# Fitting a helical minibinder to a MerR family regulator

How can a small protein cover a helical surface where oily side chains lie among charged ones? Burying nonpolar surface generally favors binding, but taking water away from a charge is costly unless a partner replaces it. The target posing this problem is a MerR family DNA-binding transcriptional regulator from Alphaproteobacteria.

Target sequence, possibly a single domain: MKIGELAEATGLTRDTIRFYERNGLIKSEAGKQATNSYRDYPEELVFRLNIIQQARDAGVSVSDIKAIFDALDGSCDPADAKLVVAEKIAELEASKQQIESTIAFFKQQLANL

The binder has 75 residues and meets the target with two helices.

Starting sequence: SMYEVLVFVLKIAIHVKSVDETLDDMLEVYENNAEDFTADDIEDSIDQAEELKEDTEKKIRKAKRIRREMFGEDN

The predicted pose of the binder on its target:
Amino acid sequence: MKIGELAEATGLTRDTIRFYERNGLIKSEAGKQATNSYRDYPEELVFRLNIIQQARDAGVSVSDIKAIFDALDGSCDPADAKLVVAEKIAELEASKQQIESTIAFFKQQLANL
Amino acid sequence: SMYEVLVFVLKIAIHVKSVDETLDDMLEVYENNAEDFTADDIEDSIDQAEELKEDTEKKIRKAKRIRREMFGEDN
Repeated sequence: MKIGELAEATGLTRDTIRFYERNGLIKSEAGKQATNSYRDYPEELVFRLNIIQQARDAGVSVSDIKAIFDALDGSCDPADAKLVVAEKIAELEASKQQIESTIAFFKQQLANL
Repeated sequence: SMYEVLVFVLKIAIHVKSVDETLDDMLEVYENNAEDFTADDIEDSIDQAEELKEDTEKKIRKAKRIRREMFGEDN
């Protein structure tokens, strides 16, 4: 599909889509005609852009998204993918500890009423 | 597939950020309104945090399953 159709399907601006392409988060294909420089965007990019946008809205940096894609999306060393998953488990465990501390804080406040 | 793992890893990053923000917001609301916070308000905060903990635990279990299936559990 053309960039305008992709923008409509995702709700993103053309500039945002081009920004993600410049940063290596998505990849377009050359047009089929030699004199036509307009890029073709595969339909599966709709889902990929929606996930990228969700991460961006949550405050995940473009460089962090790219690092995840580079580790998992290509023919990269399986050891790199293993490390990314291990890092995410550690981040989730840290988040769990923060939640537990917050629960303990509120339980203490409740007990002091 | 590796694409499904990629999507899940991004959802973890989103979740971790959301946890940080939700906890910060909960504590800020409490600190700014502590004198007016009822026992019911505190219990609602605990219930919200417990639900967030359960969601986090589900993601940990799924991430560990993916690690086992892709790389073997002994590594």

All structures and binding effects here are computed rather than measured. Each step edits the baseline, the best design so far, and is compared with it. An edit carries forward only when it yields a new baseline.

## Along the binder's first helix

Problem: Is V16L a help, a hindrance or neither for binding the target?

Solution: A help, by prediction. The binder's Val16 touches only target Glu91, whereas leucine, a carbon longer, also reaches Leu92. Its shape probably suits this nonpolar neighbor. Although binder Leu52 loses contact with target Ile99, V16L joins the baseline.

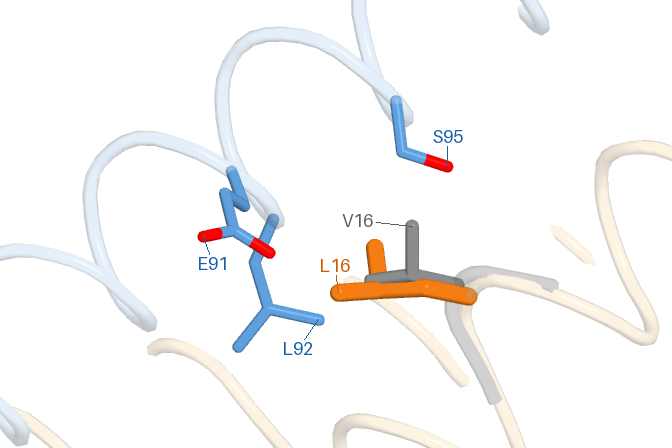
V16L, with the old side chain in gray, the new one in orange, and target Glu91, Leu92 and Ser95 in blue. Here and below, any dashes link polar atoms that lie close in one sampled model; the text follows the consensus of the predictions, so the two can differ.

Problem: If we swap in L27K, does the binder hold the target any differently?

Solution: Not really; the predicted hold is about the same. Binder Leu27 lies against target Thr102, Phe105 and Phe106, while lysine keeps only Thr102. Those aromatic contacts seem dispensable at this position, but the baseline retains leucine.

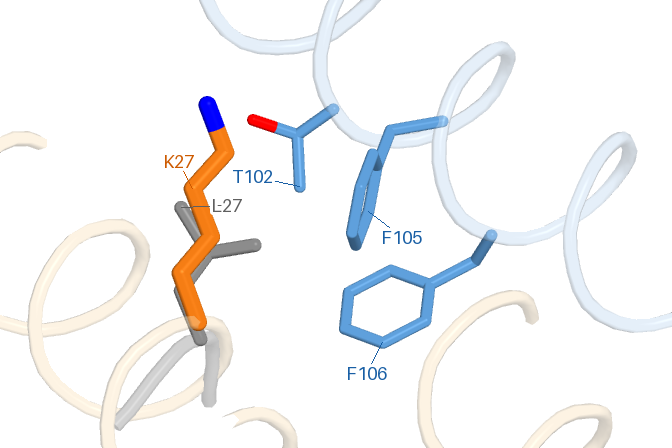
L27K beside target Thr102, Phe105 and Phe106.

Problem: What is the effect of K17E on binding?

Solution: Negative, as computed. Binder Lys17 rests on the target's loop at Gly59 and Val60. Glutamate touches Ala58 and Gly59 but leaves Val60. No salt bridge is lost, so the cost may come from the shorter side chain or from a longer-range effect of reversing the charge.

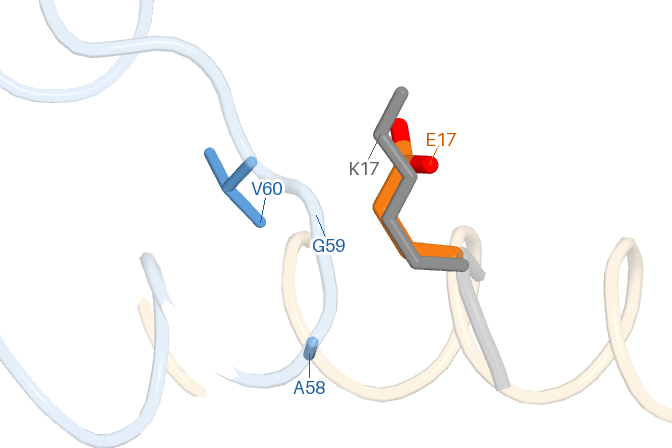
K17E near target Ala58, Gly59 and Val60.

## Around target Leu92 and Ile99

Problem: What is the verdict on K59Y: help, hindrance or neither?

Solution: A predicted hindrance. At this position on the binder's second helix, lysine and tyrosine both touch target Leu92. Elsewhere, binder Met2 and Val9 even gain contacts, so the contacts do not explain the decline.

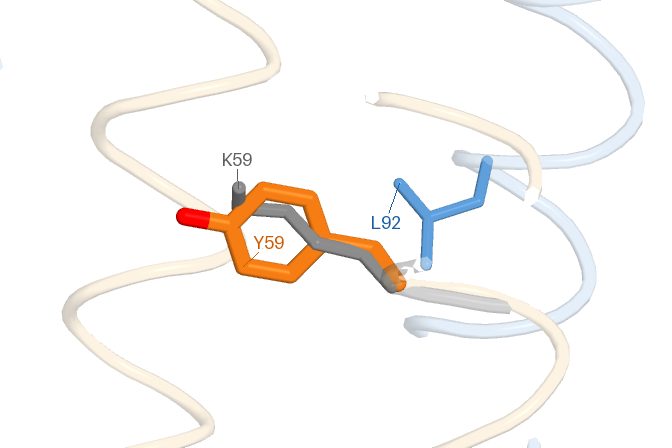
K59Y next to target Leu92.

Problem: With T56F in place, does the binder's grip change?

Solution: Yes, the predicted grip is far weaker. Thr56, on the binder's second helix, fits against target Leu92 and Lys96. Phenylalanine keeps Leu92 but trades Lys96 for Ser95 and Ile99. Distant contacts shift too: some form, while binder Met2 leaves target Leu72 and binder Ala13 leaves target Val60. The ring may be too bulky, forcing the binder to sit differently.

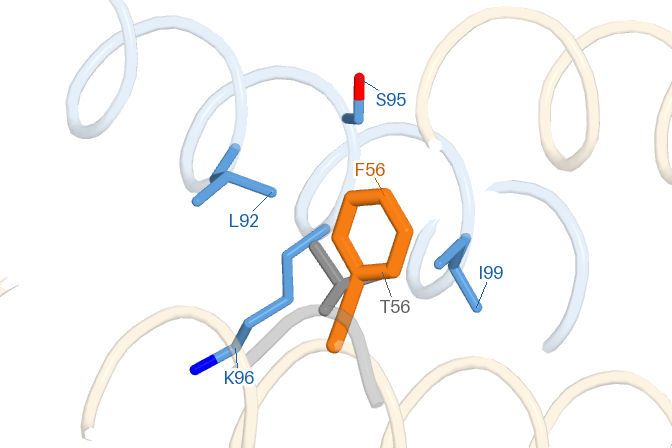
T56F among target Leu92, Ser95, Lys96 and Ile99.

Problem: What is the effect of L23Y?

Solution: Negative, in the prediction. Leu23, on the binder's first helix, meets target Gln98, Ile99 and Thr102. Tyrosine keeps the polar neighbors but loses Ile99, and binder Leu27 slips off target Phe105. The lost nonpolar packing is a likely cause.

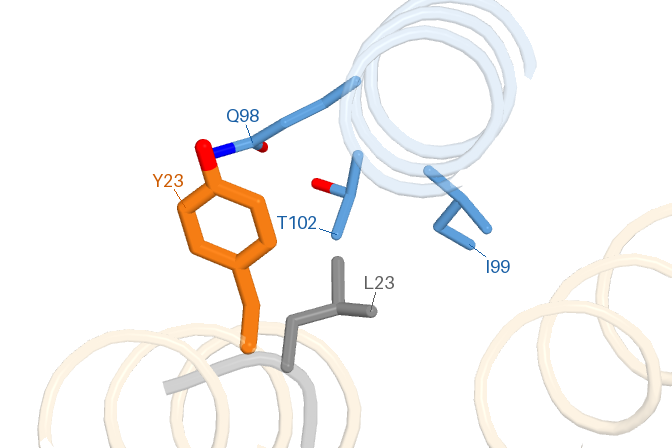
L23Y beside target Gln98, Ile99 and Thr102.

Problem: Does L16I help binding, hinder it or do neither?

Solution: It hinders predicted binding. Both isomers at binder position 16 touch target Glu91 and Leu92, so the partners alone offer no explanation. Isoleucine branches next to the backbone, as valine does, and may fit less comfortably.

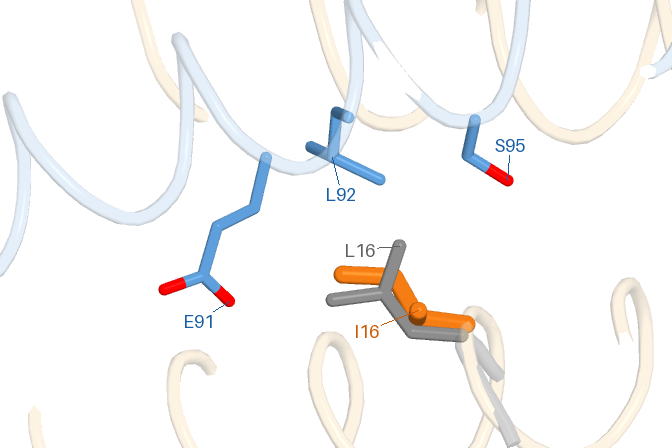
L16I facing target Glu91, Leu92 and Ser95.

Problem: Does the I12E variant hold the target any differently?

Solution: Yes, it is expected to hold less well. Ile12, on the binder's first helix, contacts target Lys88 and Leu92. Glutamate could in principle pair with that lysine, yet it keeps only Leu92. This probably leaves an unpaired charge against an oily surface.

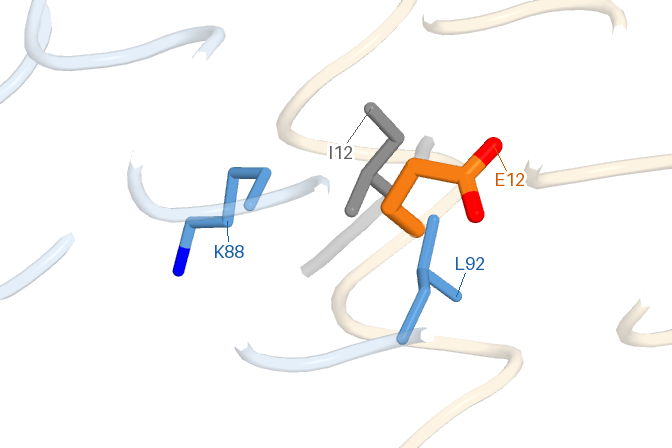
I12E near target Lys88 and Leu92.

Problem: What is the effect of L16M?

Solution: Negative, as modelled. Methionine still reaches target Glu91 and Leu92. Elsewhere, binder Met2 and Val9 gain contacts while binder Ala13 loses target Val60. Reaching Leu92 is apparently not enough, and a flexible, unbranched chain may fill the space less well than leucine.

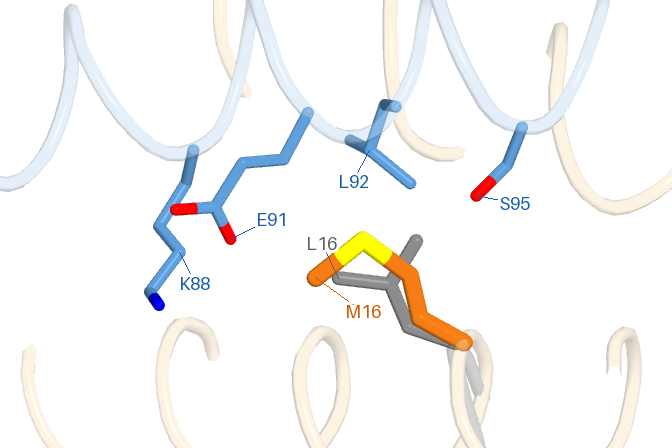
L16M among target Lys88, Glu91, Leu92 and Ser95.

## The edges and middle of the interface

Problem: Is F71L a help, a hindrance or neither?

Solution: Neither, really, by prediction. Phe71, near the end of the binder's second helix, touches target Ala81 and Lys82. Leucine keeps both and adds Val85, suggesting that the ring is not essential. The baseline keeps phenylalanine.

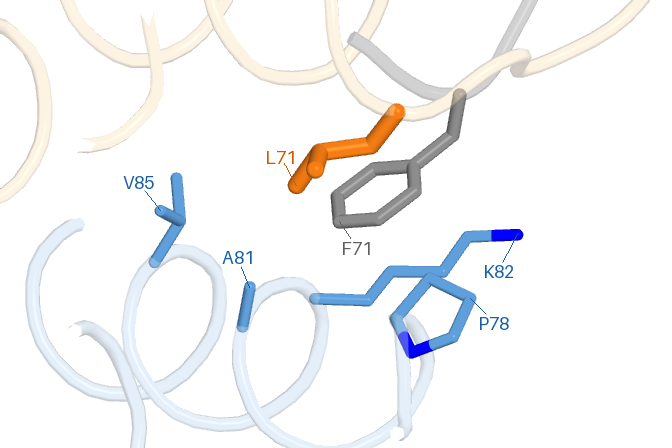
F71L beside target Pro78, Ala81, Lys82 and Val85.

Problem: If we swap in I60D, does the hold change?

Solution: Yes, the computed hold loosens. Ile60, on the binder's second helix, spans target Leu92, Glu93 and Lys96. Aspartate retains packing only with Leu92 and brings its negative charge close to Glu93. Repulsion and reduced packing probably both contribute.

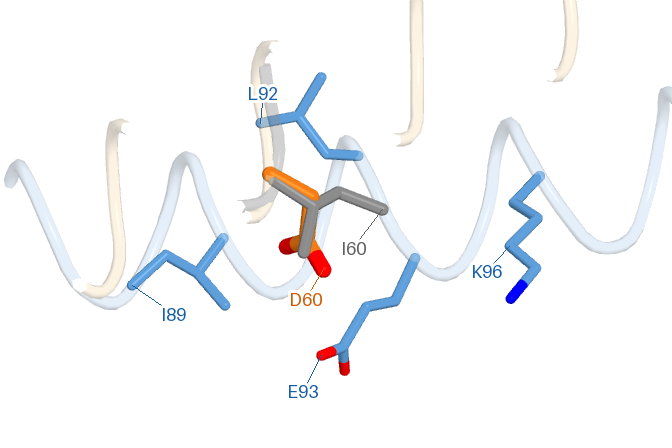
I60D among target Ile89, Leu92, Glu93 and Lys96.

Problem: What effect does L23H have on binding?

Solution: Negative, by prediction. The binder's new histidine forms hydrogen bonds with target Gln98 and Thr102 but, like tyrosine, gives up Ile99. Such bonds largely replace ones made with water, and here they seem not to repay the lost nonpolar contact.

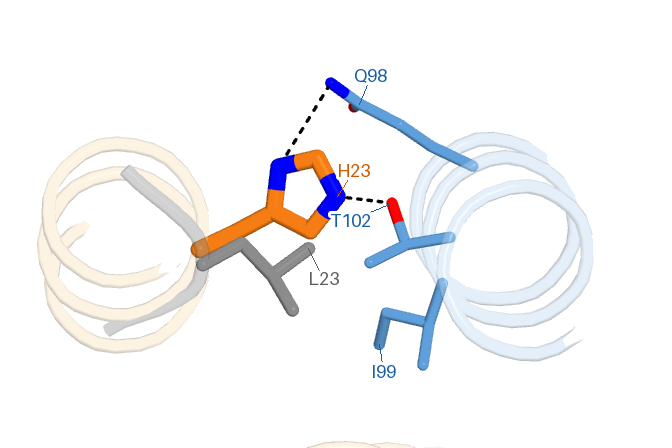
L23H facing target Gln98, Ile99 and Thr102.

Problem: What is the verdict on L6Y?

Solution: A hindrance, as computed. Leu6, early in the binder's first helix, lies against target Phe69, Leu72 and Asp73. Tyrosine adds a hydrogen bond to the Leu72 backbone but loses Phe69. Again, a polar bond appears to be a poor trade for hydrophobic packing.

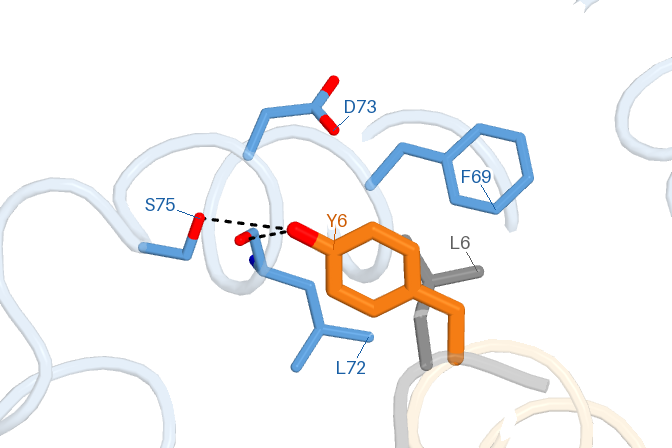
L6Y near target Phe69, Leu72, Asp73 and Ser75.

Problem: With L16N and I60Q together, does the binder hold on any differently?

Solution: Yes, its predicted hold weakens. Binder Asn16 hydrogen-bonds to target Ser95 but leaves Leu92. Binder Gln60 keeps target Leu92 and hydrogen-bonds to Glu93 but leaves Lys96, which also loses its salt bridge with binder Glu57. Thinner packing is a plausible cause, though the blame cannot be divided between the edits.

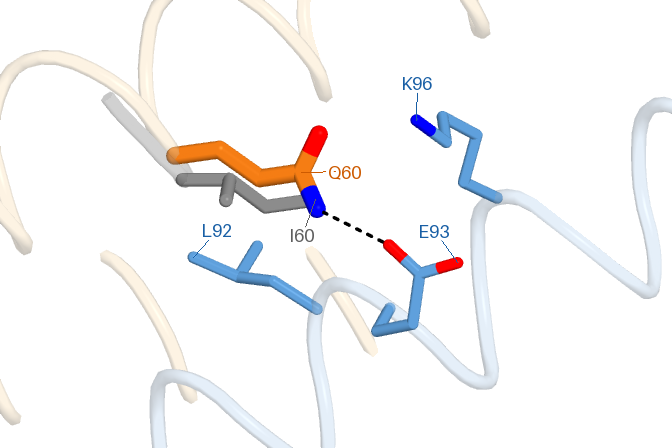
I60Q beside target Leu92, Glu93 and Lys96.

Problem: What is the effect of L16Y?

Solution: Negative, as modelled. The binder's tyrosine touches target Glu91 but misses Leu92, and new contacts elsewhere with target Ser95 and Ile99 do not make up the difference. The ring is probably too large to settle where leucine does.

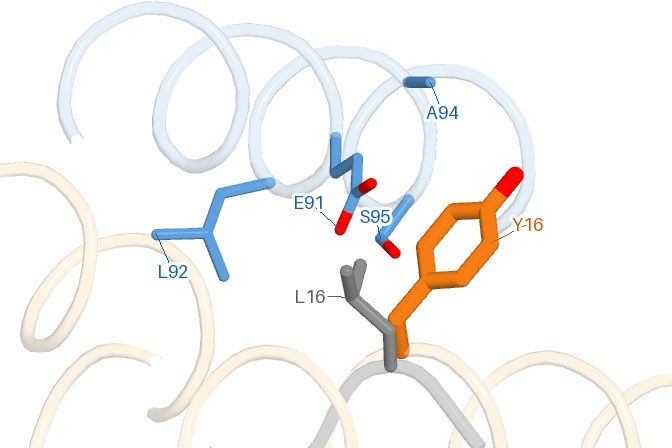
L16Y among target Glu91, Leu92, Ala94 and Ser95.

Problem: Does M70I help, hinder or do neither?

Solution: Neither, in the prediction. At this position on the binder's second helix, neither side chain makes lasting contact with the target, which may explain the indifference. Binder Phe71 picks up target Val85, but the baseline is unchanged.

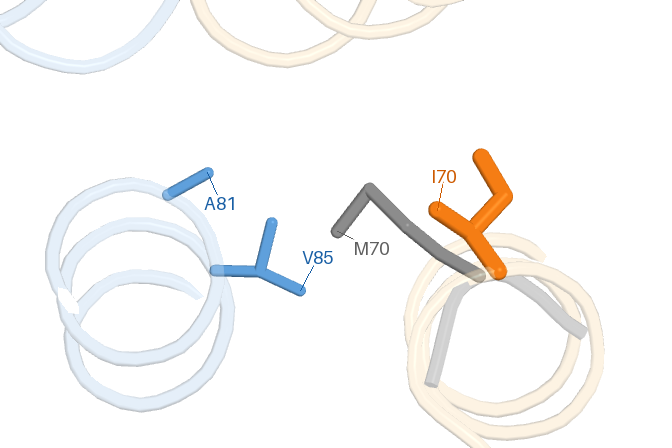
M70I shown with target Ala81 and Val85.

## The target surface from Phe47 to Phe69

Problem: If we swap in A13M, does the binder hold the target any differently?

Solution: Yes, it is predicted to hold on better. Ala13, on the binder's first helix, reaches only target Val60. Methionine extends to Asp64, Ile68 and Lys88 as well, probably filling space that alanine leaves empty. Binder Leu10 loses target Ile68, while binder Met2, Val9 and Phe71 gain contacts. A13M joins V16L in the baseline.

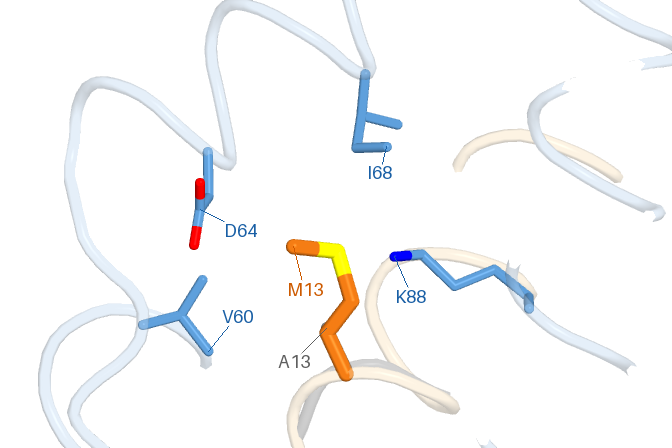
A13M among target Val60, Asp64, Ile68 and Lys88.

Problem: What is the joint effect of Y3K and L10F?

Solution: Positive, as computed. On the binder's first helix, Tyr3 only grazes target Phe47 and Arg48, whereas lysine settles against Phe47. Binder Phe10 keeps leucine's contacts with target Ile51, Ile65 and Phe69 and adds Ala55 and Ile68. The ring plausibly fills this hydrophobic patch more fully, but neither edit is tested alone, so neither can claim the credit. Both enter the baseline.

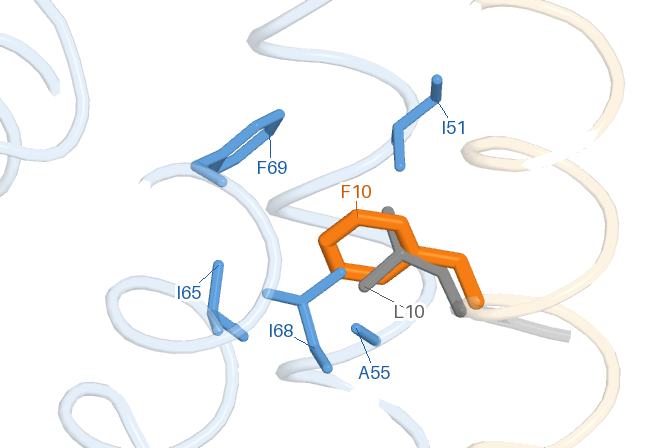
L10F among target Ile51, Ala55, Ile65, Ile68 and Phe69.

## The whole interface

The best design combines Y3K, L10F, A13M and V16L. Its predicted binding is far better than that of the starting design, and its interface is modelled with confidence.

Final sequence: SMKEVLVFVFKIMIHLKSVDETLDDMLEVYENNAEDFTADDIEDSIDQAEELKEDTEKKIRKAKRIRREMFGEDN

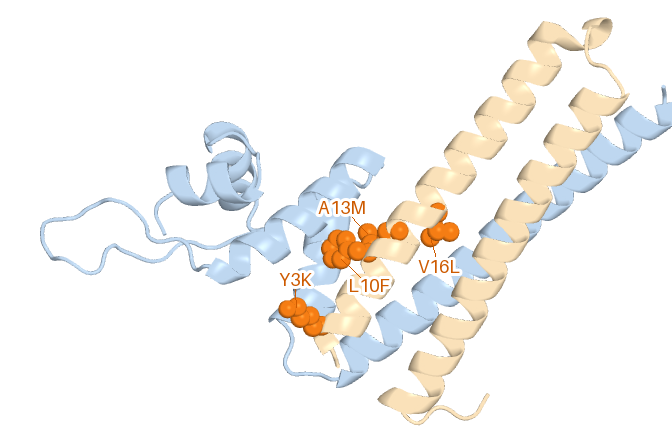
The final complex, with the target in pale blue, the binder in pale orange and the side chains changed from the start as orange spheres.

What does this target want from a binder? The predictions favor nonpolar side chains matched to the available space. On the binder's first helix, that means leucine at 6 against target Phe69, isoleucine at 12 and leucine at 16 against target Leu92, a long methionine at 13 reaching target Ile68, and leucine at 23 against target Ile99. Binder Phe10 and Lys3 are favored as a pair. Shape seems especially important at 16, where even isoleucine and methionine fall short.

On the binder's second helix, the predictions favor compact Thr56, Lys59 and nonpolar Ile60 around target Leu92. Binder Lys53, Glu57 and Lys64 form modelled salt bridges with target Glu100, Lys96 and Glu93, respectively, though no step edits them. Binder positions 27, 70 and 71 tolerate the replacements tried.

The predictions argue against the rings tried at binder positions 6, 16, 23, 59 and especially 56, against acidic side chains at 12, 17 and 60, and against giving up nonpolar packing to gain a hydrogen bond.